The target is archease from a Planctomycetota bacterium: MEDRRSRAVGTFTVFDHTADVGLDVRAESLEDLMATAGRAMFDQVLEDWPAEVDSRRQVRARPPTGLEGDLAELLVDWLQELLYRFETERLVPLEYDFQCVGPRDVRAEVGFGRFDPAVHRTRLEVKAVTYHGLQVRQDAGGWSARFILDV

The starting design is a 70-residue minibinder: SLLDFFTDEELKELEKEAKRRYQDILVALAEAVREMSPGEKEEAKAIYEEVKEELQEELKAFVLEVRRYR

Structure prediction before any mutation:
């Protein structure tokens, strides 16, 4: 293949052409925080939501090191487990029934609706939940989280 | 060990970087699973789970080692 460089007039710069999406979530409990974070993430993924739950699956999340209860790591693992099921099986979480919610372990029976590209549209392609700027806090007003989606 | 020369802040940054790399690998693997044919997908999902567990064990061991120097 030949080199096709030619004389050029002008200048160019490289710039970022994608913007990550940041989400701030608040809830009264850690359970509600996990559910609300899931809903917030899929609100960015989806234009159209499946109308009905058509399957139920156990979803479990844990901090990857397991050395201490790290709520930020727990939140990321939780969101990644939900995203993984969308990426691999086109399952959208619609309902959450938590059996265990603690700093080391989250378990829920999640009601999923199937995303069907014939009738549903996506909004953004979310690649991952990042650790950048990740925060989970508890204060007098309840729980809050901040996380960034890599799109 | 080279870790003897790191400050506490640098050691905390090493932990954060290790977690980011863990995440990047899982994301790449999940994308690979998504692109498998239906006949290959169940095996690929099983491999994903095995790799996730192995990476978690390696990450834990690395973090424990880093923390010995803090």
């Amino acid at each position: 293949m030949e080199d096709r460089r030619s004389r050029a007039v002008g200048t160019f710069t490289v710039f970022d052409h994608t913007a990550d999406v940041g989400l701030d979530v608040r809830a009264e409990s850690l359970e509600d925080l996990m559910a609300t974070a899931g809903r917030a993430m899929f609100d960015q993924v989806l234009e159209d939501w499946p109308a009905e739950v058509d399957s139920r699956r156990q979803v479990r999340a844990r901090p990857p090191t397991g050395l201490e209860g790290d709520l930020a790591e727990l939140l990321v693992d939780w969101l990644q487990e939900l995203l993984y099921r969308f990426e691999t099986e086109r399952l959208v979480p619609l309902e959450y029934d938590f059996q265990c919610v603690g700093p080391r372990d989250v378990r829920a029976e999640v009601g999923f609706g199937r995303f069907d590209p014939a009738v549903h549209r996506t909004r953004l392609e979310v690649k991952a939940v990042t650790y950048h700027g990740l925060q989970v806090r508890q204060d007098a007003g309840g729980w809050s989280a901040r996380f960034i989606l890599d799109v | 060990s080279l870790l003897d020369f790191f400050t506490d802040e640098e050691l905390k940054e090493l932990e954060k970087e290790a977690k980011r790399r863990y995440q990047d690998i899982l994301v790449a693997l999940a994308e690979a699973v998504r692109e498998m044919s239906p006949g290959e997908k169940e095996e690929a999902k099983a491999i994903y789970e095995e790799v996730k567990e192995e990476l978690q064990e390696e990450l834990k061991a690395f973090v424990l080692e880093v923390r010995r120097y803090r």

The site on the target combines a helical surface rich in acidic residues (Glu73, Asp77, Gln80, Glu81, Tyr84, Glu87, Thr88, Glu89), a strand (Lys127 to Val129), and loop residues including Arg62, Pro64, Thr65, Leu67, Glu68 and Tyr131. The binder meets it with two helices. All structures and outcomes here come from computation, not from experiment. Each trial changes the template, meaning the best design so far, and is compared with it.

Does the binder with Tyr48Trp and Arg67Gln hold the target more tightly or more loosely than the template does?

Prediction: More loosely. Both positions lie in the binder's second helix. Trp48 rests against the target's Tyr84, as the tyrosine did, while Gln67 trades a salt bridge with the target's Glu68 for a hydrogen bond. The bulkier ring or the lost charge could be responsible.

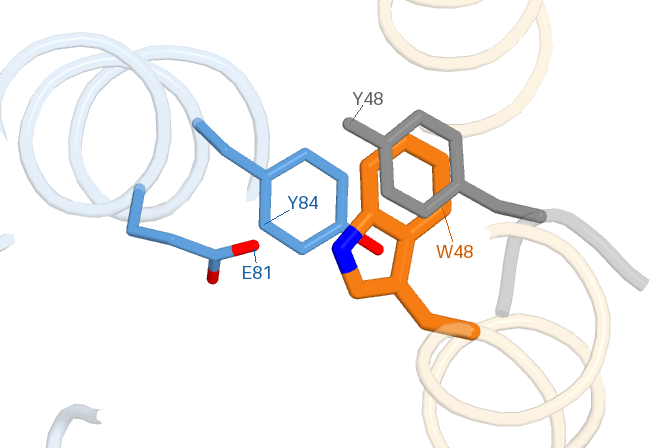
Tyr48Trp is shown near the target's Glu81 and Tyr84, with the old side chain gray, the new one orange and target residues blue. The close-ups each come from a single predicted structure, whose polar contacts are dashed; some don't hold up in repeat predictions, and the text doesn't count them.

If you try Lys60Leu, what do you anticipate for binding?

Prediction: Essentially no change. Lysine and leucine at this second-helix position both lie against the target's Thr65 and Leu67. The contact probably relies on the carbon portion of the side chain, which either supplies. The template keeps Lys60.

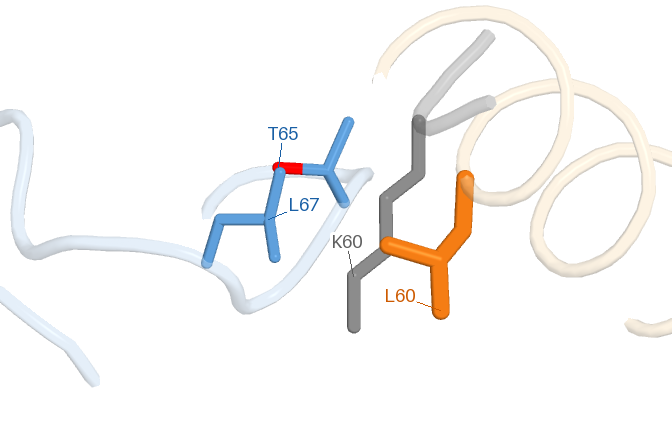
Lys60Leu is shown with the target's Thr65 and Leu67.

How would Tyr48Asn alter the interaction with the target?

Prediction: It would weaken it. The binder's Tyr48 sets its ring against the target's Tyr84, which the short, polar asparagine only grazes. Losing that aromatic surface is the likely cost.

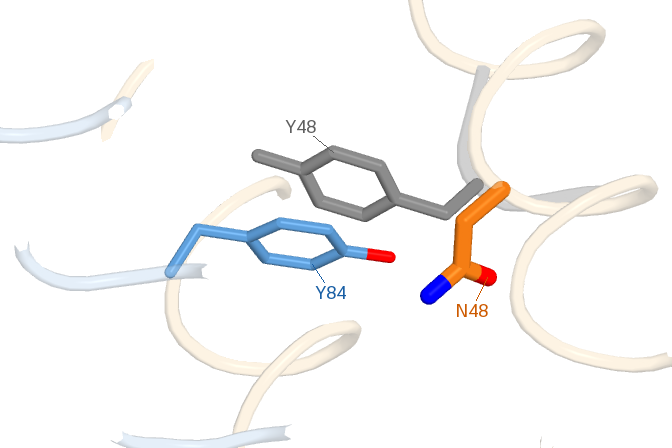
Tyr48Asn is shown with the target's Tyr84.

Suppose Lys52Arg is introduced. What happens to binding?

Prediction: It probably weakens a great deal. From the second helix, Lys52 forms salt bridges with the target's Asp77 and Glu81. Arginine keeps both but also brings its positive charge near the target's Arg62. Repulsion there may explain why a conservative swap costs so much.

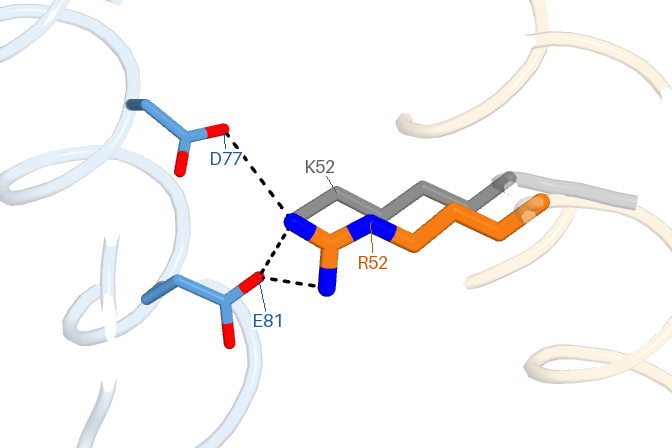
Lys52Arg is shown with the target's Asp77 and Glu81.

How would you rate Ala30Ile as a modification?

Prediction: Very harmful, most likely. Ala30, in the binder's first helix, sits against the target's Tyr84. With isoleucine, the binder cannot be placed reliably on the target. A space that suits a methyl group may be too tight for a branched side chain.

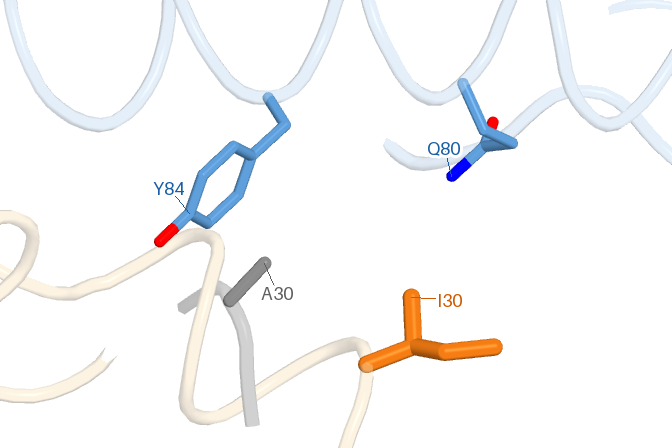
Ala30Ile is shown near the target's Gln80 and Tyr84, with the variant laid onto the template's pose.

Do Tyr22Phe and Tyr48Gln together make the binder less effective?

Prediction: Yes, far less effective. In the template, first-helix Tyr22 touches the target's Pro64, and Tyr48 touches its Tyr84. The variant yields no dependable model of the complex. Losing the ring at 48 is a plausible cause, given the asparagine result, but the missing hydroxyl at 22 may also matter.

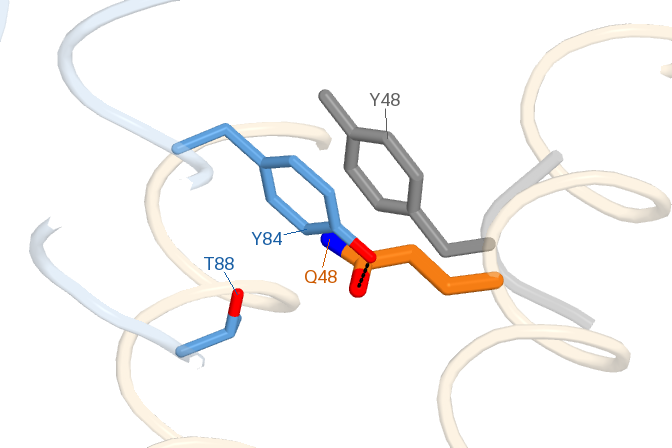
Tyr48Gln is shown with the target's Tyr84 and Thr88.

Is binding tighter or looser with Lys12Ile?

Prediction: Tighter. Neither lysine nor isoleucine at this first-helix position makes a lasting contact with the target, so the contacts do not explain the gain. An effect on the binder's own fold is possible. Ile12 joins the template.

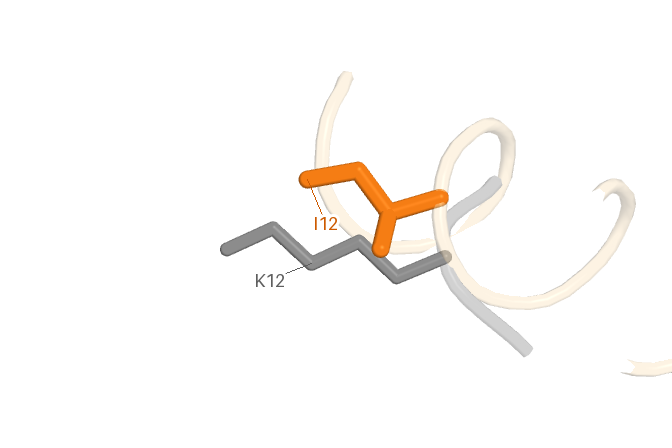
Lys12Ile is shown, with no target residue close enough to be drawn.

What outcome would you expect from Gln56Phe?

Prediction: A steep decline. Gln56, in the second helix, lies against the target's Pro64. Phenylalanine keeps that contact and also reaches the target's Arg62 and Asp77. Meanwhile, the binder's Tyr22 loses the target's Pro64, and its Val27 loses the target's Ala128. The ring may wedge between charged residues and push the first helix out of place.

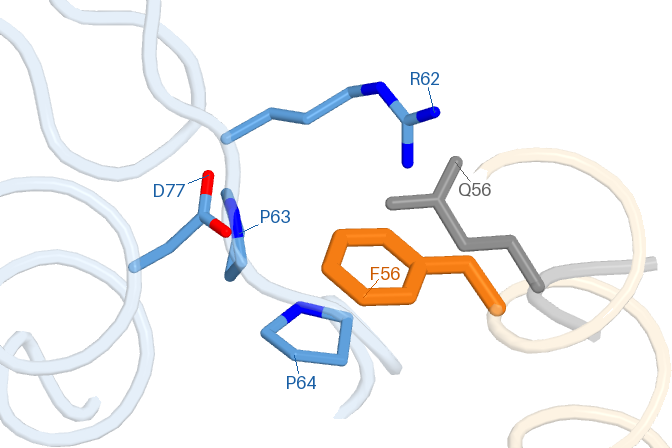
Gln56Phe is shown with the target's Arg62, Pro63, Pro64 and Asp77.

How would Lys52Arg with Leu64Gly affect the interaction?

Prediction: It would weaken it greatly. The binder's Arg52 again keeps both salt bridges while approaching the target's Arg62. Further along the second helix, glycine gives up the contact of Leu64 with the target's Leu67, and the binder's Lys60 and Val63 lose that leucine too. Since Lys52Arg alone is already very costly, the glycine's share is unclear.

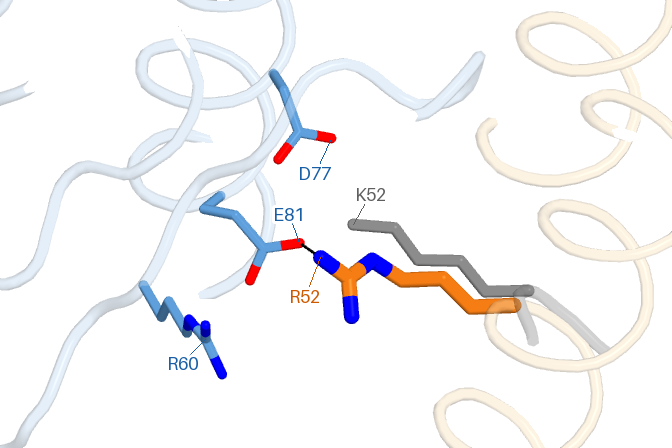
Lys52Arg is shown with the target's Arg60, Asp77 and Glu81.

Suppose the binder receives Leu64Tyr and Arg67Tyr. What becomes of its binding?

Prediction: It probably becomes much weaker. Tyr64 loses the leucine's contact with the target's Leu67. Tyr67 picks up that residue instead, but gives up the salt bridge with the target's Glu68. Two large rings seem a poor substitute for an aliphatic contact and a charge pair, though neither change is tested alone.

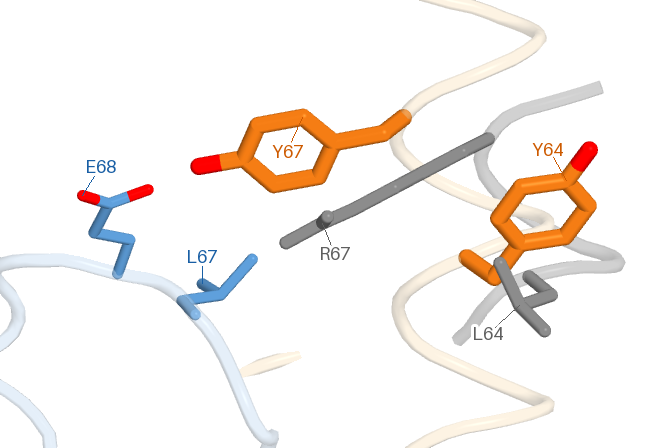
Arg67Tyr and Leu64Tyr are shown with the target's Leu67 and Glu68.

How do you rate Lys19Tyr combined with Gln23Met?

Prediction: Beneficial, most likely. Both sit in the first helix. Lys19 forms a salt bridge with the target's Glu73, whereas Tyr19 hydrogen-bonds to the target's Thr65 and Glu73 and lies against its Glu68 and Tyr131. Met23 gives up the glutamine's hydrogen bond to the backbone of the target's Val129, but keeps contact with Tyr131 and adds Gln80. Broader packing may outweigh the lost polar contacts. Both changes enter the template, and this trial cannot divide the credit.

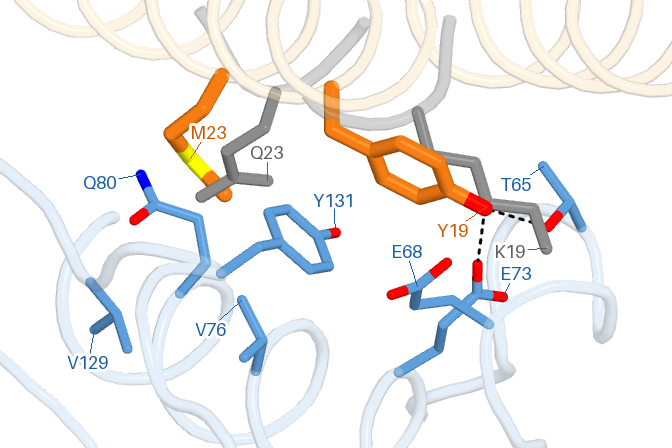
Lys19Tyr and Gln23Met are shown with the target's Thr65, Glu68, Glu73, Val76, Gln80, Val129 and Tyr131.

Does pairing Tyr48Arg with Lys52Ala leave the binder less effective?

Prediction: Yes, much less. The pair removes both the ring facing the target's Tyr84 and the charge bridging its Asp77 and Glu81, and no reliable pose emerges. An arginine one helical turn away evidently does not make up for these losses.

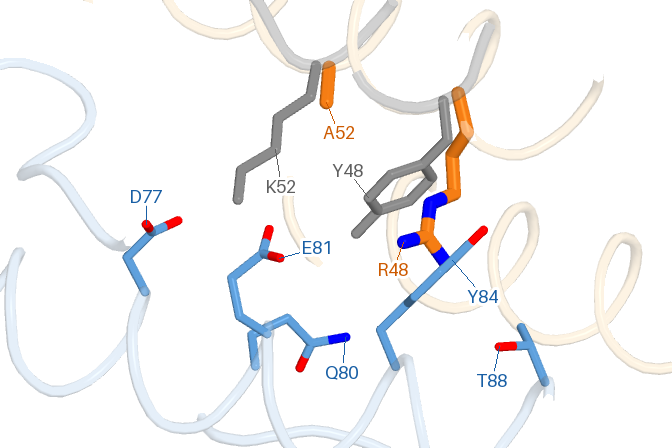
Tyr48Arg and Lys52Ala are shown near the target's Asp77, Gln80, Glu81, Tyr84 and Thr88, with the variant laid onto the template's pose.

With Lys41Asn and Gln56Phe, does the binder hold on more tightly or more loosely?

Prediction: Far more loosely. In the template, Lys41, early in the second helix, hydrogen-bonds to the backbone of the target's Thr88, and Gln56 meets the target's Pro64. The variant's placement is too uncertain to read contacts from. Asparagine may be too short to reach Thr88, but the earlier result for Gln56Phe could account for the loss by itself.

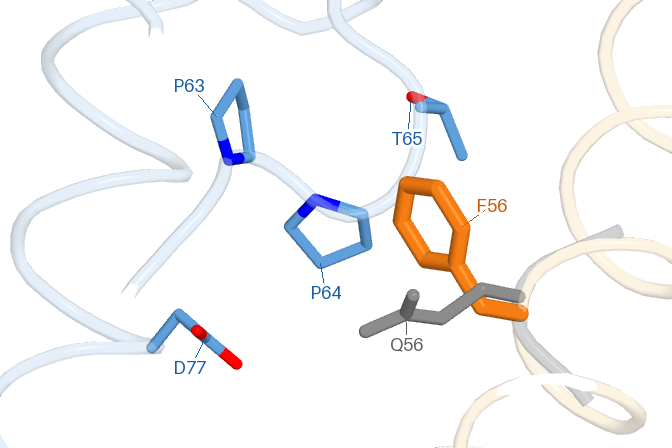
Gln56Phe is shown near the target's Pro63, Pro64, Thr65 and Asp77, with the variant laid onto the template's pose.

If you try Arg34Ile, what do you expect?

Prediction: A large decline. Arg34, late in the first helix, forms a salt bridge with the target's Glu87. Isoleucine touches the target's Glu87 and Thr88 but offers no charge, and the binder's Lys41 loses its hydrogen bond to Thr88. This acidic end of the site appears to favor a long, positive partner.

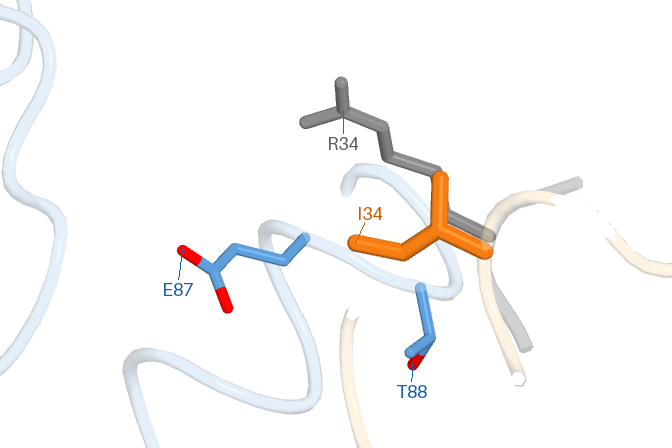
Arg34Ile is shown with the target's Glu87 and Thr88.

How would Leu59Ser and Val63Leu together change the interaction?

Prediction: They would weaken it sharply. In the template's second helix, Leu59 rests against the target's Thr65 and Val63 against its Leu67. The variant has no trustworthy pose. Serine removes nonpolar surface while leucine adds bulk one turn along, and either might spoil the fit to this loop.

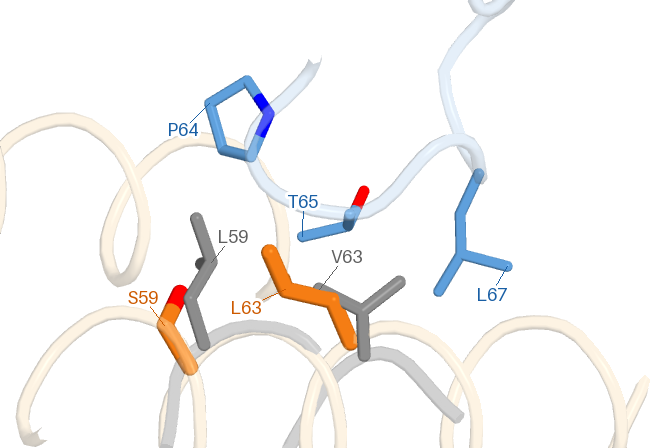
Val63Leu and Leu59Ser are shown near the target's Pro64, Thr65 and Leu67, with the variant laid onto the template's pose.

Suppose Tyr48Phe is introduced. How does binding respond?

Prediction: It probably weakens a great deal. Phenylalanine still meets the target's Tyr84, but the binder adopts a different pose. Only a hydroxyl is removed, so that group may help position the helix, although the template shows no hydrogen bond from it to the target. A ring alone seems not to be enough.

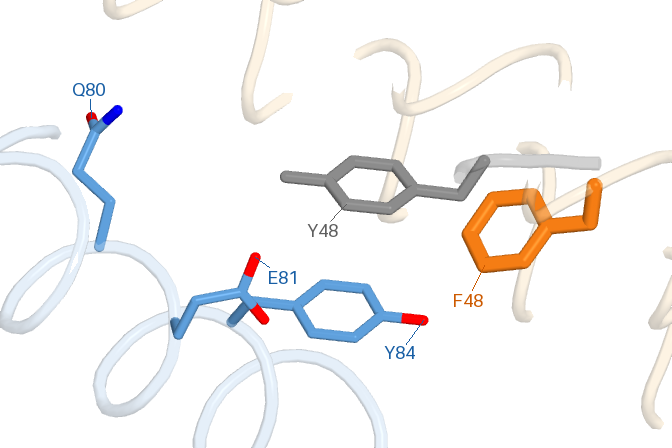
Tyr48Phe is shown with the target's Gln80, Glu81 and Tyr84.

What rating would you give Tyr48Asn together with Lys52Gln?

Prediction: Very harmful, most likely. The model no longer settles on a convincing complex. Neutral amides replace the ring against the target's Tyr84 and the charge paired with its Asp77 and Glu81. Tyr48Asn alone cost less in an earlier template, which suggests that losing the lysine adds to the damage.

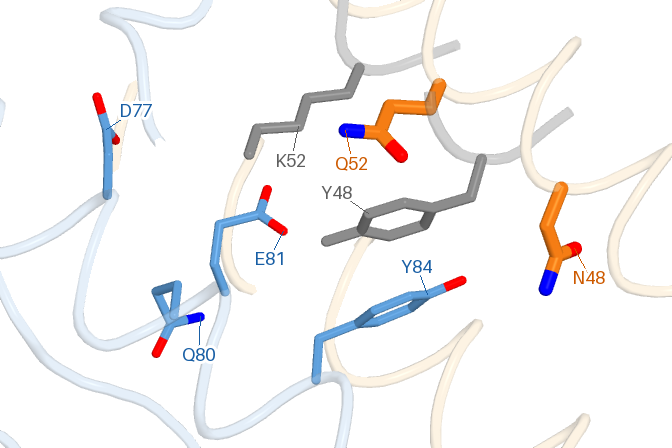
Tyr48Asn and Lys52Gln are shown with the target's Asp77, Gln80, Glu81 and Tyr84.

Do Phe5Leu and Pro38Gly render the binder less effective?

Prediction: No, more effective. Both lie in binder loops, one before the first helix and one between the helices, and neither position holds a steady contact with the target before or after. Elsewhere, the binder's Lys45 switches its salt bridge from the target's Glu81 to Glu89. A more flexible turn might let the helices settle differently, but the contacts give no clear explanation. Both changes are carried forward.

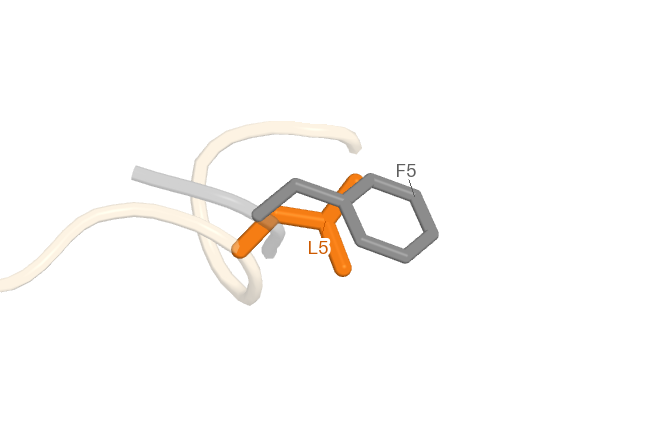
Phe5Leu is shown, with no target residue near enough to be drawn.

Does Tyr19Lys make binding tighter or looser than the template's?

Prediction: Looser. The binder's Lys19 restores the salt bridge with the target's Glu73 and still touches Glu73 and Tyr131, but the tyrosine's hydrogen bonds to the target's Thr65 and Glu73 are gone. Since Met23 remains, this isolates a benefit of Tyr19, perhaps because it links the target's loop and helix at once.

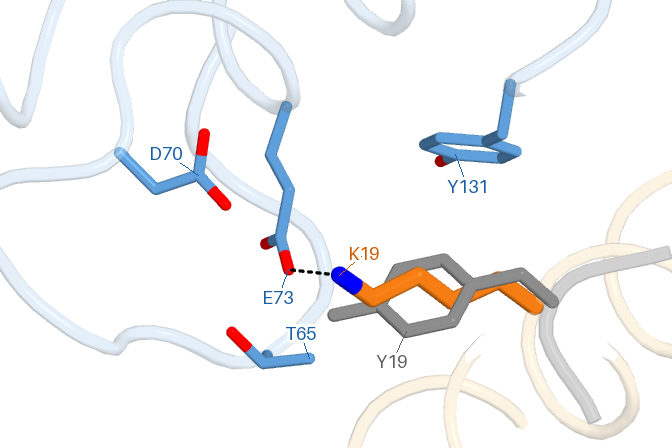
Tyr19Lys is shown with the target's Thr65, Asp70, Glu73 and Tyr131.

The best design overall carries Phe5Leu, Lys12Ile, Lys19Tyr, Gln23Met and Pro38Gly. It is predicted to bind far better than the starting design, and its interface is modelled with confidence.

Its sequence is: SLLDLFTDEELIELEKEAYRRYMDILVALAEAVREMSGGEKEEAKAIYEEVKEELQEELKAFVLEVRRYR

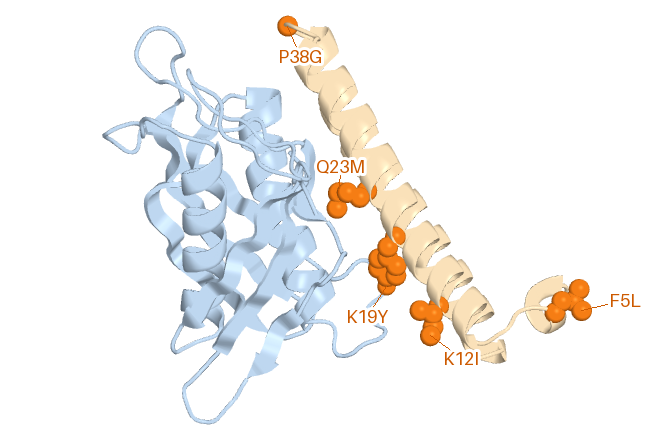
The whole final complex is shown with the target pale blue, the binder pale orange and the side chains that differ from the start as orange spheres.

For this target, the predictions favor positive side chains facing the acidic residues. Lysine at binder position 52 pairs with the target's Asp77 and Glu81, and arginine at 34 pairs with its Glu87. The binder's Lys45 and Arg67 pair with the target's Glu89 and Glu68, though neither is tested alone. Around the target's Tyr84, the predictions favor a small alanine at 30 and specifically tyrosine at 48. Tyrosine is also preferred to lysine at 19, where it hydrogen-bonds to the target's Thr65 and Glu73, while the accompanying Met23 lies against the target's Gln80, Ala128 and Tyr131.

Along the target's loop from Pro64 to Leu67, the favored design keeps Tyr22, Gln56 and aliphatic side chains at 59, 63 and 64, while 60 accepts lysine or leucine. Away from the interface, Ile12 and the pair Leu5 and Gly38 are favored for reasons that remain unclear. The predictions argue against branched bulk at 30, phenylalanine at 56, arginine at 52, an uncharged replacement such as isoleucine at 34, and every substitute tried for Tyr48.